Mutations in an antibody Fv directed at an Aliarcobacter VapC toxin

The Fv covered a mostly helical surface, with adjoining loops, on a VapC family toxin from an Aliarcobacter type II toxin-antitoxin system. None of the designs was made or assayed, so every structure and binding effect here is a prediction.

Target: MINRYFIASDILVDYLFDDNDQKIRNDNLTYKYIANILKNKENICVINSSSLIEILYHSNNKKENASFDIANLLVQFYNDAERWIVIEEDENIIKKALEYSEKTKIDYPIILQYFCAIENKCKAIITNNPEFPKIDISIISSK

Starting Fv: VH: EVKLQESGGGLVQPGGSLKLSCATSGFRFSFYAMYWVRQTPEKRLEWVAYINAWGVTDYYPDTVKGRFTISRDNAKNTLYLQMSRLKSEDTAMYYCARAVGFYYLDYWGQGTTVTVSS VL: DIVLTQSPSSLSASLGDTITITCHASQNISTQLSWYQQKPGNIPKLLIYKASSLQTGVPSRFSGSGSGTGFTLTISSLQPEDIATYYCQQGDKEPLTFGGGTKLEIK

Computed backbone of the complex, before any changes:
């Protein structure tokens, strides 16, 4: 049985931009949390393509070589399909997310990720953002 | 300035063990998959081990599977190769190399020599 | 495993010549082929990635071409520093595999 865990963009940012120095301080264990999920071969991680673009924009506020490093890692998500699935938002997901975001007043990027997880049968959403809806899917904090 | 430096090679008897290290600097080590590649005395290049950026997916050719283990410590920017039950055909120069995606190896270390001989 | 067959296994040429080295893949690898240069006593260095893209710092007299199963490295205007063994490597499917090498000597 394959368990799909949706990794929200806040977790991806913490994972990618959580400098090795923070692991020494032991204040933020997001990297270890993702690695622990992936040690079980029945677990796979799911991310949406819009989150990859957000990561690239976040990296553009960094030093010159960060964009190449990030791009290299992003390519590995596509190439490691046994452990990572990169889903692309389709019209159905986009429309559902727009309607739900308007009704609930929750920011659209959060609702887009929520529906990406629902529509792709994820067991849980991994996020530290409290705004994710908790109705039809488990929300798990990495902290 | 990307730097890769292997260490831990040496002379060992058949059936012995060695642990190689590869110290890295000049790039975000935790963002890159890494390879160990060896060059035999006949100058053939052979892939030996692969580990993904997050350290949980590792892969080996049949010639070393079960005897070699790749690992990484992203906090120390260091890659490892644990070699066990060494055979004479494992004699080679061992390189660590940085992968760009899975596609090619853009930076190689200086290598460390492993000699398996009685 | 994808087998890469390089031709020729060795080659002698004169300074200023243009030479070609071929690499044949046992199955379609699209453009996921790279070329490495190893000068005597040195480590391998990436020359060309994705069949035809030149790595930073590599002279423009080096070029690569091909897709699918047939690939070519071309070296024009041979220089003394081009004495090396050249390896192709596929990156389309795990495991990464290397060609047997082509030893280039200059007469």
């Amino acid at each position: 049985m394959i368990n799909r865990y949706f990794i929200a963009s806040d977790i991806l940012v913490d994972y990618l931009f959580d400098d090795n120095d923070q692991k020494i301080r032991n204040d933020n264990l997001t990297y270890k949390y993702i690695a622990n999920i992936l040690k079980n071969k029945e677990n796979i991680c799911v991310i949406n393509s819009s989150s990859l673009i957000e990561i690239l924009y976040h990296s553009n506020n960094k030093k010159e070589n960060a964009s190449f490093d990030i791009a290299n890692l992003l390519v590995q998500f596509y190439n490691d399909a046994e452990r990572w699935i990169v889903i692309e938002e389709d019209e159905n997901i986009i429309k559902k997310a727009l309607e739900y975001s308007e009704k609930t007043k929750i920011d659209y990027p959060i609702i887009l990720q929520y529906f990406c997880a629902i529509e792709n049968k994820c067991k849980a959403i991994i996020t530290n953002n409290p705004e994710f809806p908790k109705i039809d899917i488990s929300i798990i904090s990495s902290k | 300035e990307v730097k890769l430096q292997e260490s831990g090679g040496g002379l060992v008897q058949p059936g012995g063990s060695l642990k190689l290290s590869c110290a890295t600097s000049g790039f975000r080590f935790s963002f890159y998959a890494m390879y160990w590649v060896r060059q035999t005395p006949e100058k053939r290049l052979e892939w030996v081990a692969y580990i993904n950026a997050w350290g949980v997916t590792d892969y080996y050719p049949d010639t070393v599977k079960g005897r070699f283990t790749i690992s990484r410590d992203n906090a120390k920017n260091t890659l490892y190769l644990q070699m066990s039950r060494l055979k004479s055909e494992d004699t080679a120069m061992y390189y660590c190399a940085r992968a760009v995606g899975f596609y090619y190896l853009d930076y190689w270390g200086q290598g460390t020599t492993v000699t398996v001989s009685s | 495993d994808i087998v890469l067959t390089q031709s020729p296994s060795s080659l002698s040429a004169s300074l200023g010549d243009t030479i070609t080295i071929t690499c044949h893949a046992s199955q379609n690898i699209s453009t996921q082929l790279s070329w490495y240069q190893q000068k005597p006593g040195n480590i391998p260095k990436l020359l060309i990635y994705k069949a035809s893209s030149l790595q930073t710092g590599v002279p423009s007299r080096f070029s690569g071409s091909g897709s699918g199963t047939g690939f070519t490295l071309t070296i024009s205007s041979l220089q003394p520093e081009d004495i090396a063994t050249y390896y192709c490597q596929q990156g389309d499917k795990e495991p990464l595999t290397f060609g047997g090498g082509t030893k280039l000597e200059i007469k």

Numbering is sequential along each chain, and residues without a VH or VL label belong to the target. Each variant was built from and compared with the reference, the best design up to that point.

1. VH Y to D at position 32, with VH F to L at position 102, was predicted to impair binding severely. VH Y32 had rested against F68, D69 and N72 and hydrogen-bonded to D69, while VH F102 had met N79. The variant could not be placed reliably. An aspartate might repel D69, though either mutation could have been responsible.

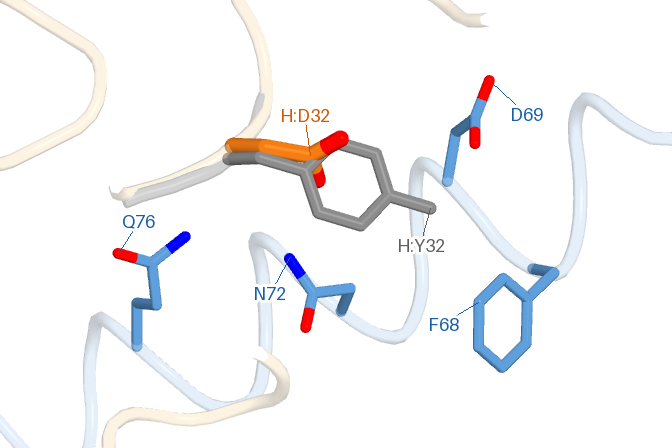
VH Y32D overlaid on the earlier pose near F68, D69 and N72, with the old side chain gray, the new one orange and target residues blue. These views use one predicted model apiece and draw its polar contacts as dashes; the discussion ignores those that don't recur across predictions.

2. With VH R to Y at position 28 and VH G to R at position 101, computed binding went down sharply. VH R28 had only grazed L16 and D69, and the backbone of VH G101 had hydrogen-bonded to N72. No trustworthy pose emerged. Arginine may have been too bulky where a backbone approached so closely.

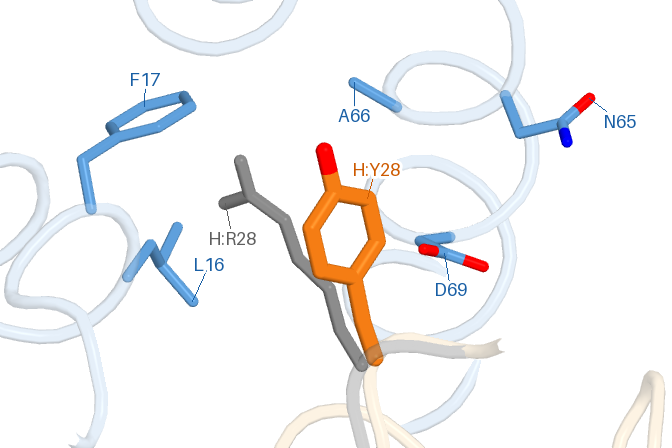
VH R28Y overlaid on the earlier pose, beside L16, F17 and D69.

3. The variant combining VH F to E at position 31 and VH A to N at position 33 came out far behind in the prediction. VH F31 had lain against L16, D69, I70 and L73, and the backbone of VH A33 had bonded to Q76. The new placement was uncertain, but glutamate would plausibly suit neither those hydrophobic residues nor acidic D69.

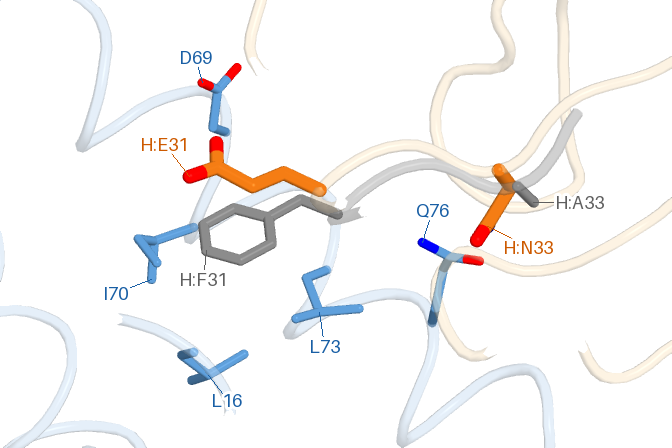
VH F31E and A33N overlaid on the earlier pose, with L16, D69, I70, L73 and Q76.

4. VL P to R at position 95 was expected to enhance affinity, and this variant became the reference. Neither residue made a lasting target contact, so the effect was presumably indirect, perhaps through a more flexible CDR-L3. The backbone of VH R28 gained a hydrogen bond to D69, VH V100 reached N72 and VH F102 reached V75, while VH F31 lost its backbone bond to Q76.

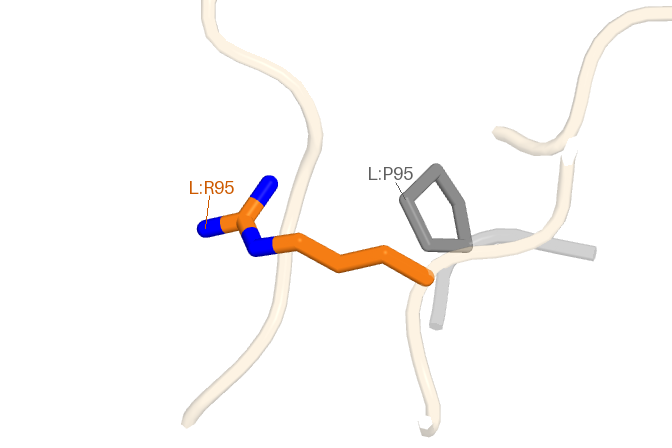
VL P95R, with no target residue near enough to draw.

5. Predicted affinity fell steeply for VH F to Y at position 31 plus VH Y to K at position 32. The original rings had covered Y15, L16, F68, D69, I70, N72 and L73, and the variant found no dependable pose. A hydroxyl among hydrophobic residues or the loss of the second ring might explain it. Offering D69 a positive charge did not rescue the pair.

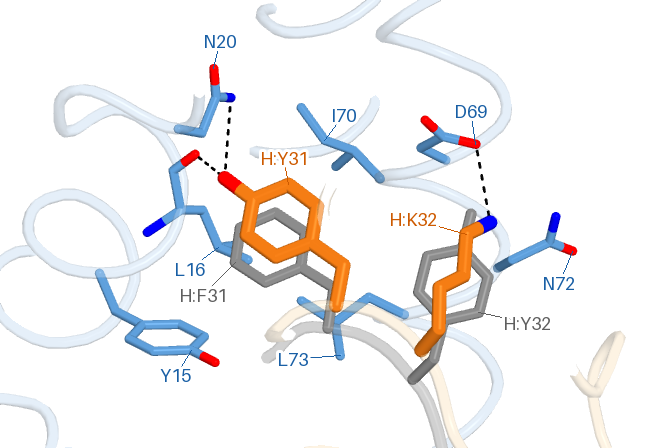
VH F31Y and Y32K, with Y15, L16, D69, N72 and L73.

6. VH R to T at position 28 and VH V to P at position 56 together lowered computed binding. The arginine had hydrogen-bonded to the L16 backbone and lain along D21 and D69, whereas the short threonine only brushed D69. Proline kept the valine's contact with L38 but lost R83. The Fv moved, and VH F31 traded Y15 and L16 for F17.

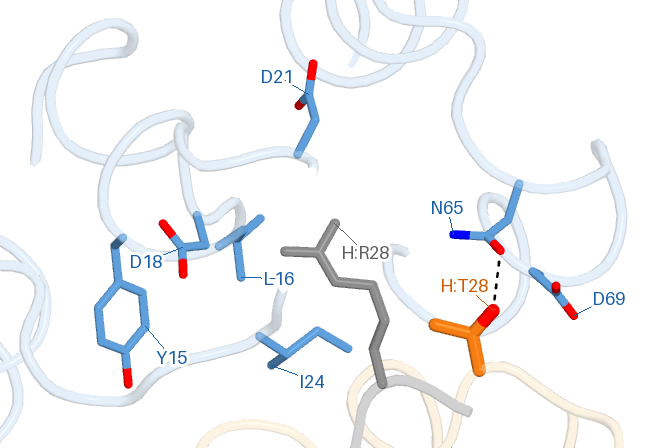
VH R28T near L16, D21 and D69.

7. VH A to V at position 53, with VH G to N at position 55, left predicted affinity essentially unchanged, and the reference stayed. Valine settled against L73 and Q76, and asparagine lightly touched Y31. Losses may have offset these gains, since VH W54 left L73, VH V56 left R83 and VH V100 left N72.

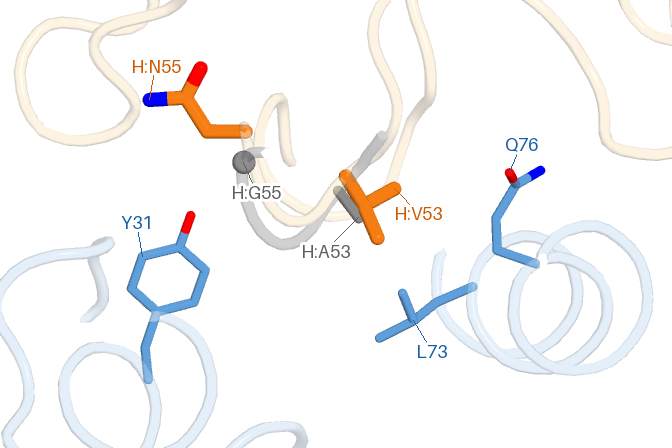
VH A53V and G55N, with Y31, L73 and Q76.

8. Pairing VH G to N at position 55 with VH A to L at position 99 was predicted to improve binding, and both were carried forward. Asparagine again skimmed Y31, while leucine added a faint contact with Q76 to alanine's with N72. Such marginal contacts did not explain the gain, and neither mutation was tried alone.

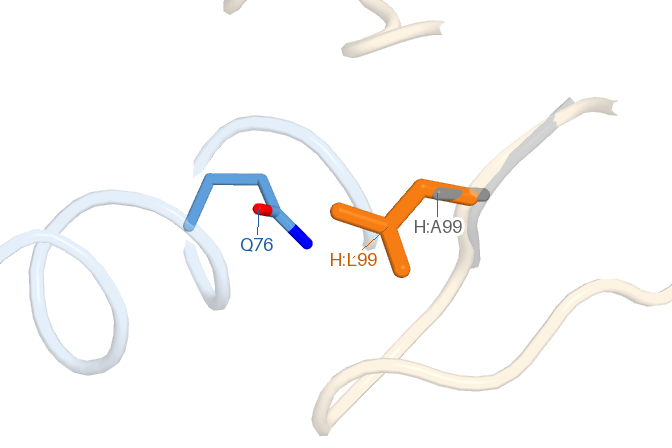
VH A99L beside Q76.

9. The variant with VH W to L at position 54 and VH T to Y at position 57 came out behind in the prediction. Tryptophan had spanned Y15, Y31, I34, L38, F77 and W84. Leucine kept F77 and W84, met Q76 and made a backbone bond to Y15, but gave up Y31, I34 and L38. The new tyrosine reached R83 in a displaced pose.

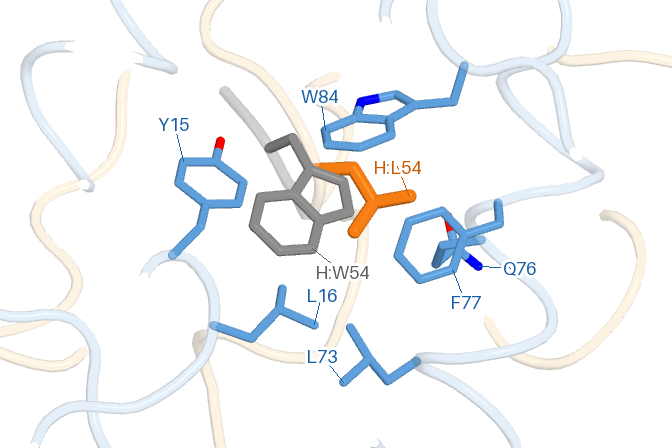
VH W54L with Y15, Q76, F77 and W84, the old binder overlaid on the new pose.

10. On its own, VH W to L at position 54 was also expected to reduce affinity. The same contacts with Y31, I34 and L38 disappeared, and as the Fv moved, VH R28 and VH F31 both lost L16. Leucine, although hydrophobic, was probably too small to fill the space occupied by the indole ring.

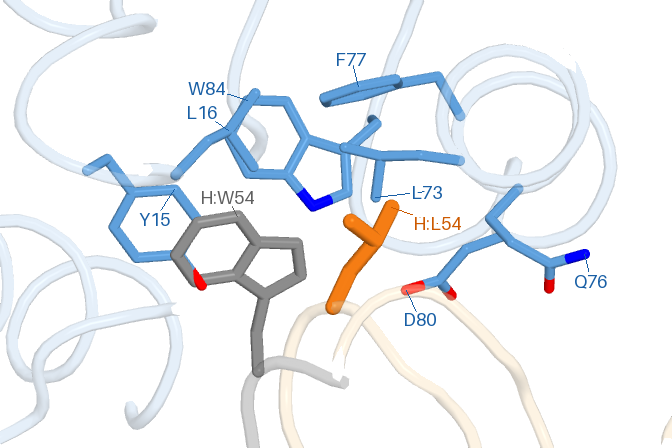
VH W54L among Y15, L73, F77 and W84.

11. Computed binding went down for VH S to T at position 30 combined with VH W to L at position 54. Serine had hydrogen-bonded to Y15, whereas threonine bonded to the L16 backbone. The pose changed again, and among the tryptophan's partners leucine lost Y31, I34 and L38. Threonine evidently did not make up for the missing ring.

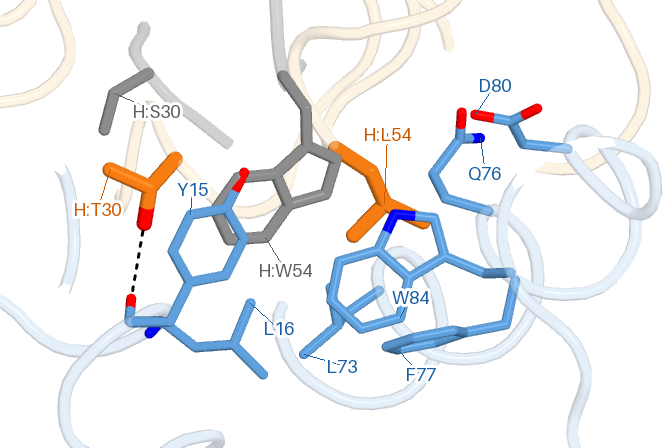
VH W54L and S30T, with Y15, L16, F77 and W84.

12. Predicted affinity rose with VH N to S at position 52 and VH F to S at position 102, giving a new reference. VH S102 hydrogen-bonded to N79, where phenylalanine had simply leaned, and a hydroxyl may suit that amide better. The gain came even though VH position 52 lost its bond to D80 and VL E94 drew near that like charge. Credit could not be divided between the mutations.

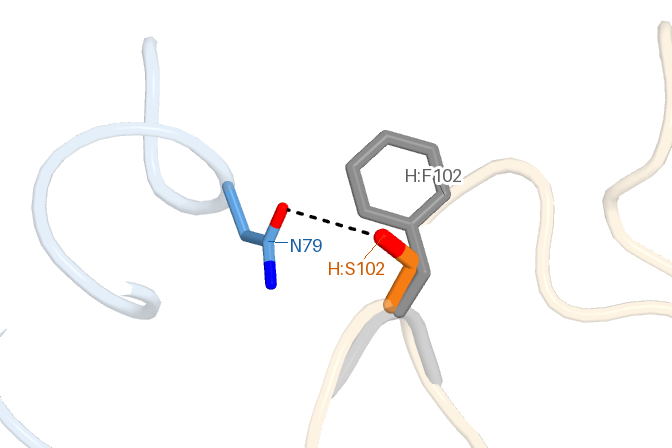
VH F102S beside N79.

13. VH Y to I at position 32, together with VH S to A at position 102, was expected to reduce affinity greatly. These removed the hydroxyls that had bonded to D69 and N79, respectively, and the complex could no longer be modelled with confidence. Every replacement of VH Y32 had ended this way, though always alongside another mutation.

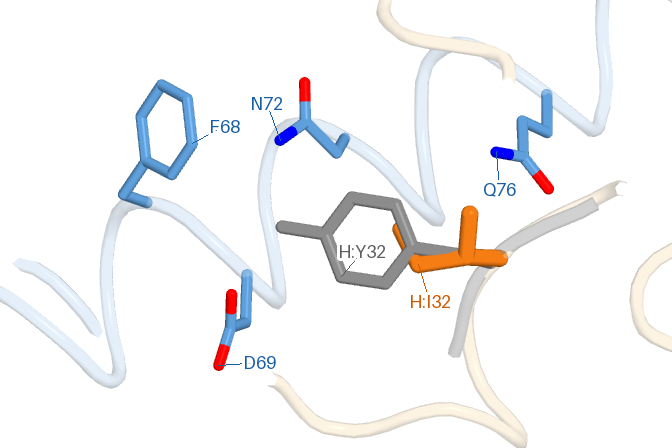
VH Y32I, with F68, D69, N72 and Q76.

14. A single mutation, VH D to E at position 58, sent computed binding far down. Aspartate had lain against K41 and formed a salt bridge with R83, while glutamate held neither. The charge was the same, so the extra methylene probably put the carboxylate out of position.

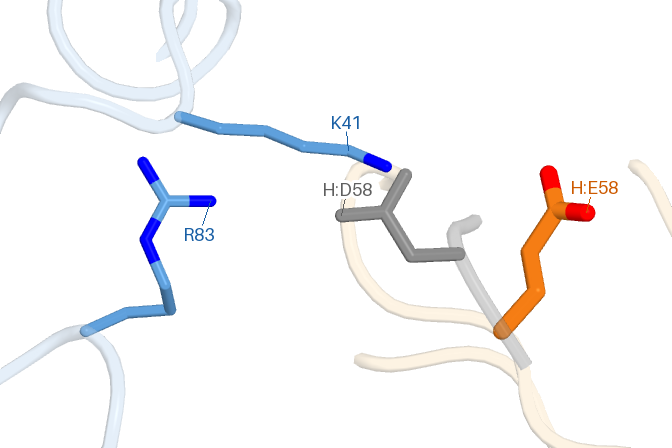
VH D58E near K41 and R83.

15. VH S to T at position 30 with VH V to P at position 56 was predicted to impair binding heavily. The hydrogen bond to Y15 gave way to a slight touch on L16, and proline lay against A35 and L38 instead of R83. In the altered pose, VH W54 lost Y31 and I34. Proline may have reshaped CDR-H2, as both variants containing it moved.

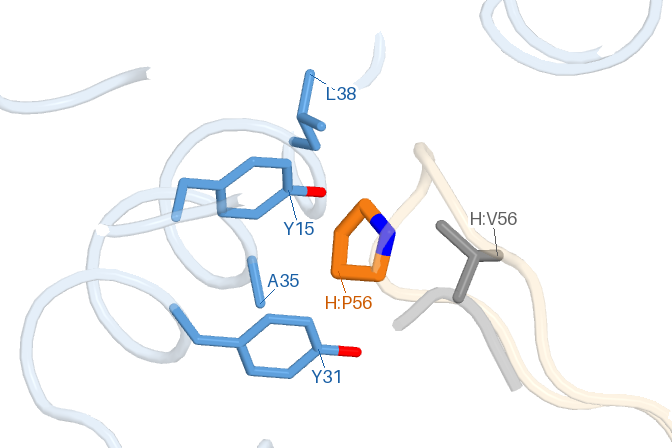
VH V56P with Y31, A35 and L38, the old binder overlaid on the new pose.

16. For VH D to L at position 58 and VH R to P at position 98, predicted affinity dropped drastically. VH D58 had engaged K41 and R83, while VH R98 had been only loosely in touch with F68 and D69. No reliable pose was found. Leucine could not form the salt bridge, and proline may also have distorted the base of CDR-H3.

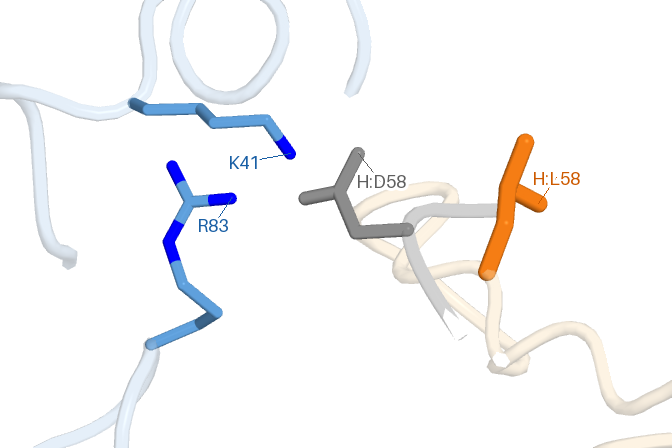
VH D58L near K41 and R83.

17. The variant carrying VH G to I at position 101 and VL E to D at position 94 finished behind in the prediction. Isoleucine added contact with N72 and V75 and kept the backbone bonds to N72 and N79, but not to Q76. VH S102 also lost its bond to N79. These losses may have outweighed any relief from the shorter VL D94 no longer approaching D80.

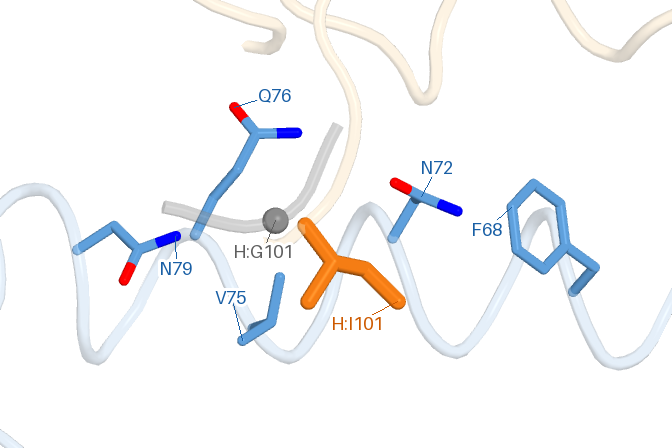
VH G101I, with N72, V75, Q76 and N79.

The best design was variant 12, which carried VL P95R and VH N52S, G55N, A99L and F102S. It came out far ahead of the start in the prediction, with a confidently modelled interface.

Final Fv: VH: EVKLQESGGGLVQPGGSLKLSCATSGFRFSFYAMYWVRQTPEKRLEWVAYISAWNVTDYYPDTVKGRFTISRDNAKNTLYLQMSRLKSEDTAMYYCARLVGSYYLDYWGQGTTVTVSS VL: DIVLTQSPSSLSASLGDTITITCHASQNISTQLSWYQQKPGNIPKLLIYKASSLQTGVPSRFSGSGSGTGFTLTISSLQPEDIATYYCQQGDKERLTFGGGTKLEIK

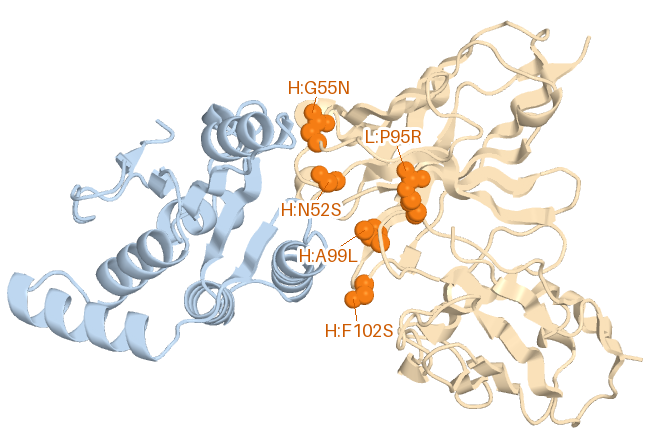
The final complex, with the target pale blue, the binder pale orange and the mutated side chains as orange spheres.

The predictions favored an interface carried by VH. The clearest preferences, each from a single mutation, were tryptophan at VH 54 for the hydrophobic patch of Y15, Y31, I34, L38, F77 and W84, and aspartate at VH 58 for K41 and R83. Paired mutations suggested keeping phenylalanine at VH 31 against L16, I70 and L73, tyrosine at VH 32 for D69, and arginine and serine at VH 28 and 30 for hydrogen bonds to the L16 backbone and Y15. Along N72, Q76 and N79, they pointed to glycine at VH 101 and a small hydroxyl at VH 102. Away from the target, arginine was preferred to proline at VL 95. The changes to avoid, on these predictions, were shrinking VH W54, lengthening or neutralizing VH D58 and, less certainly, replacing the aromatics at VH 31 and 32, adding bulk at VH 101 or placing proline at VH 56 or 98.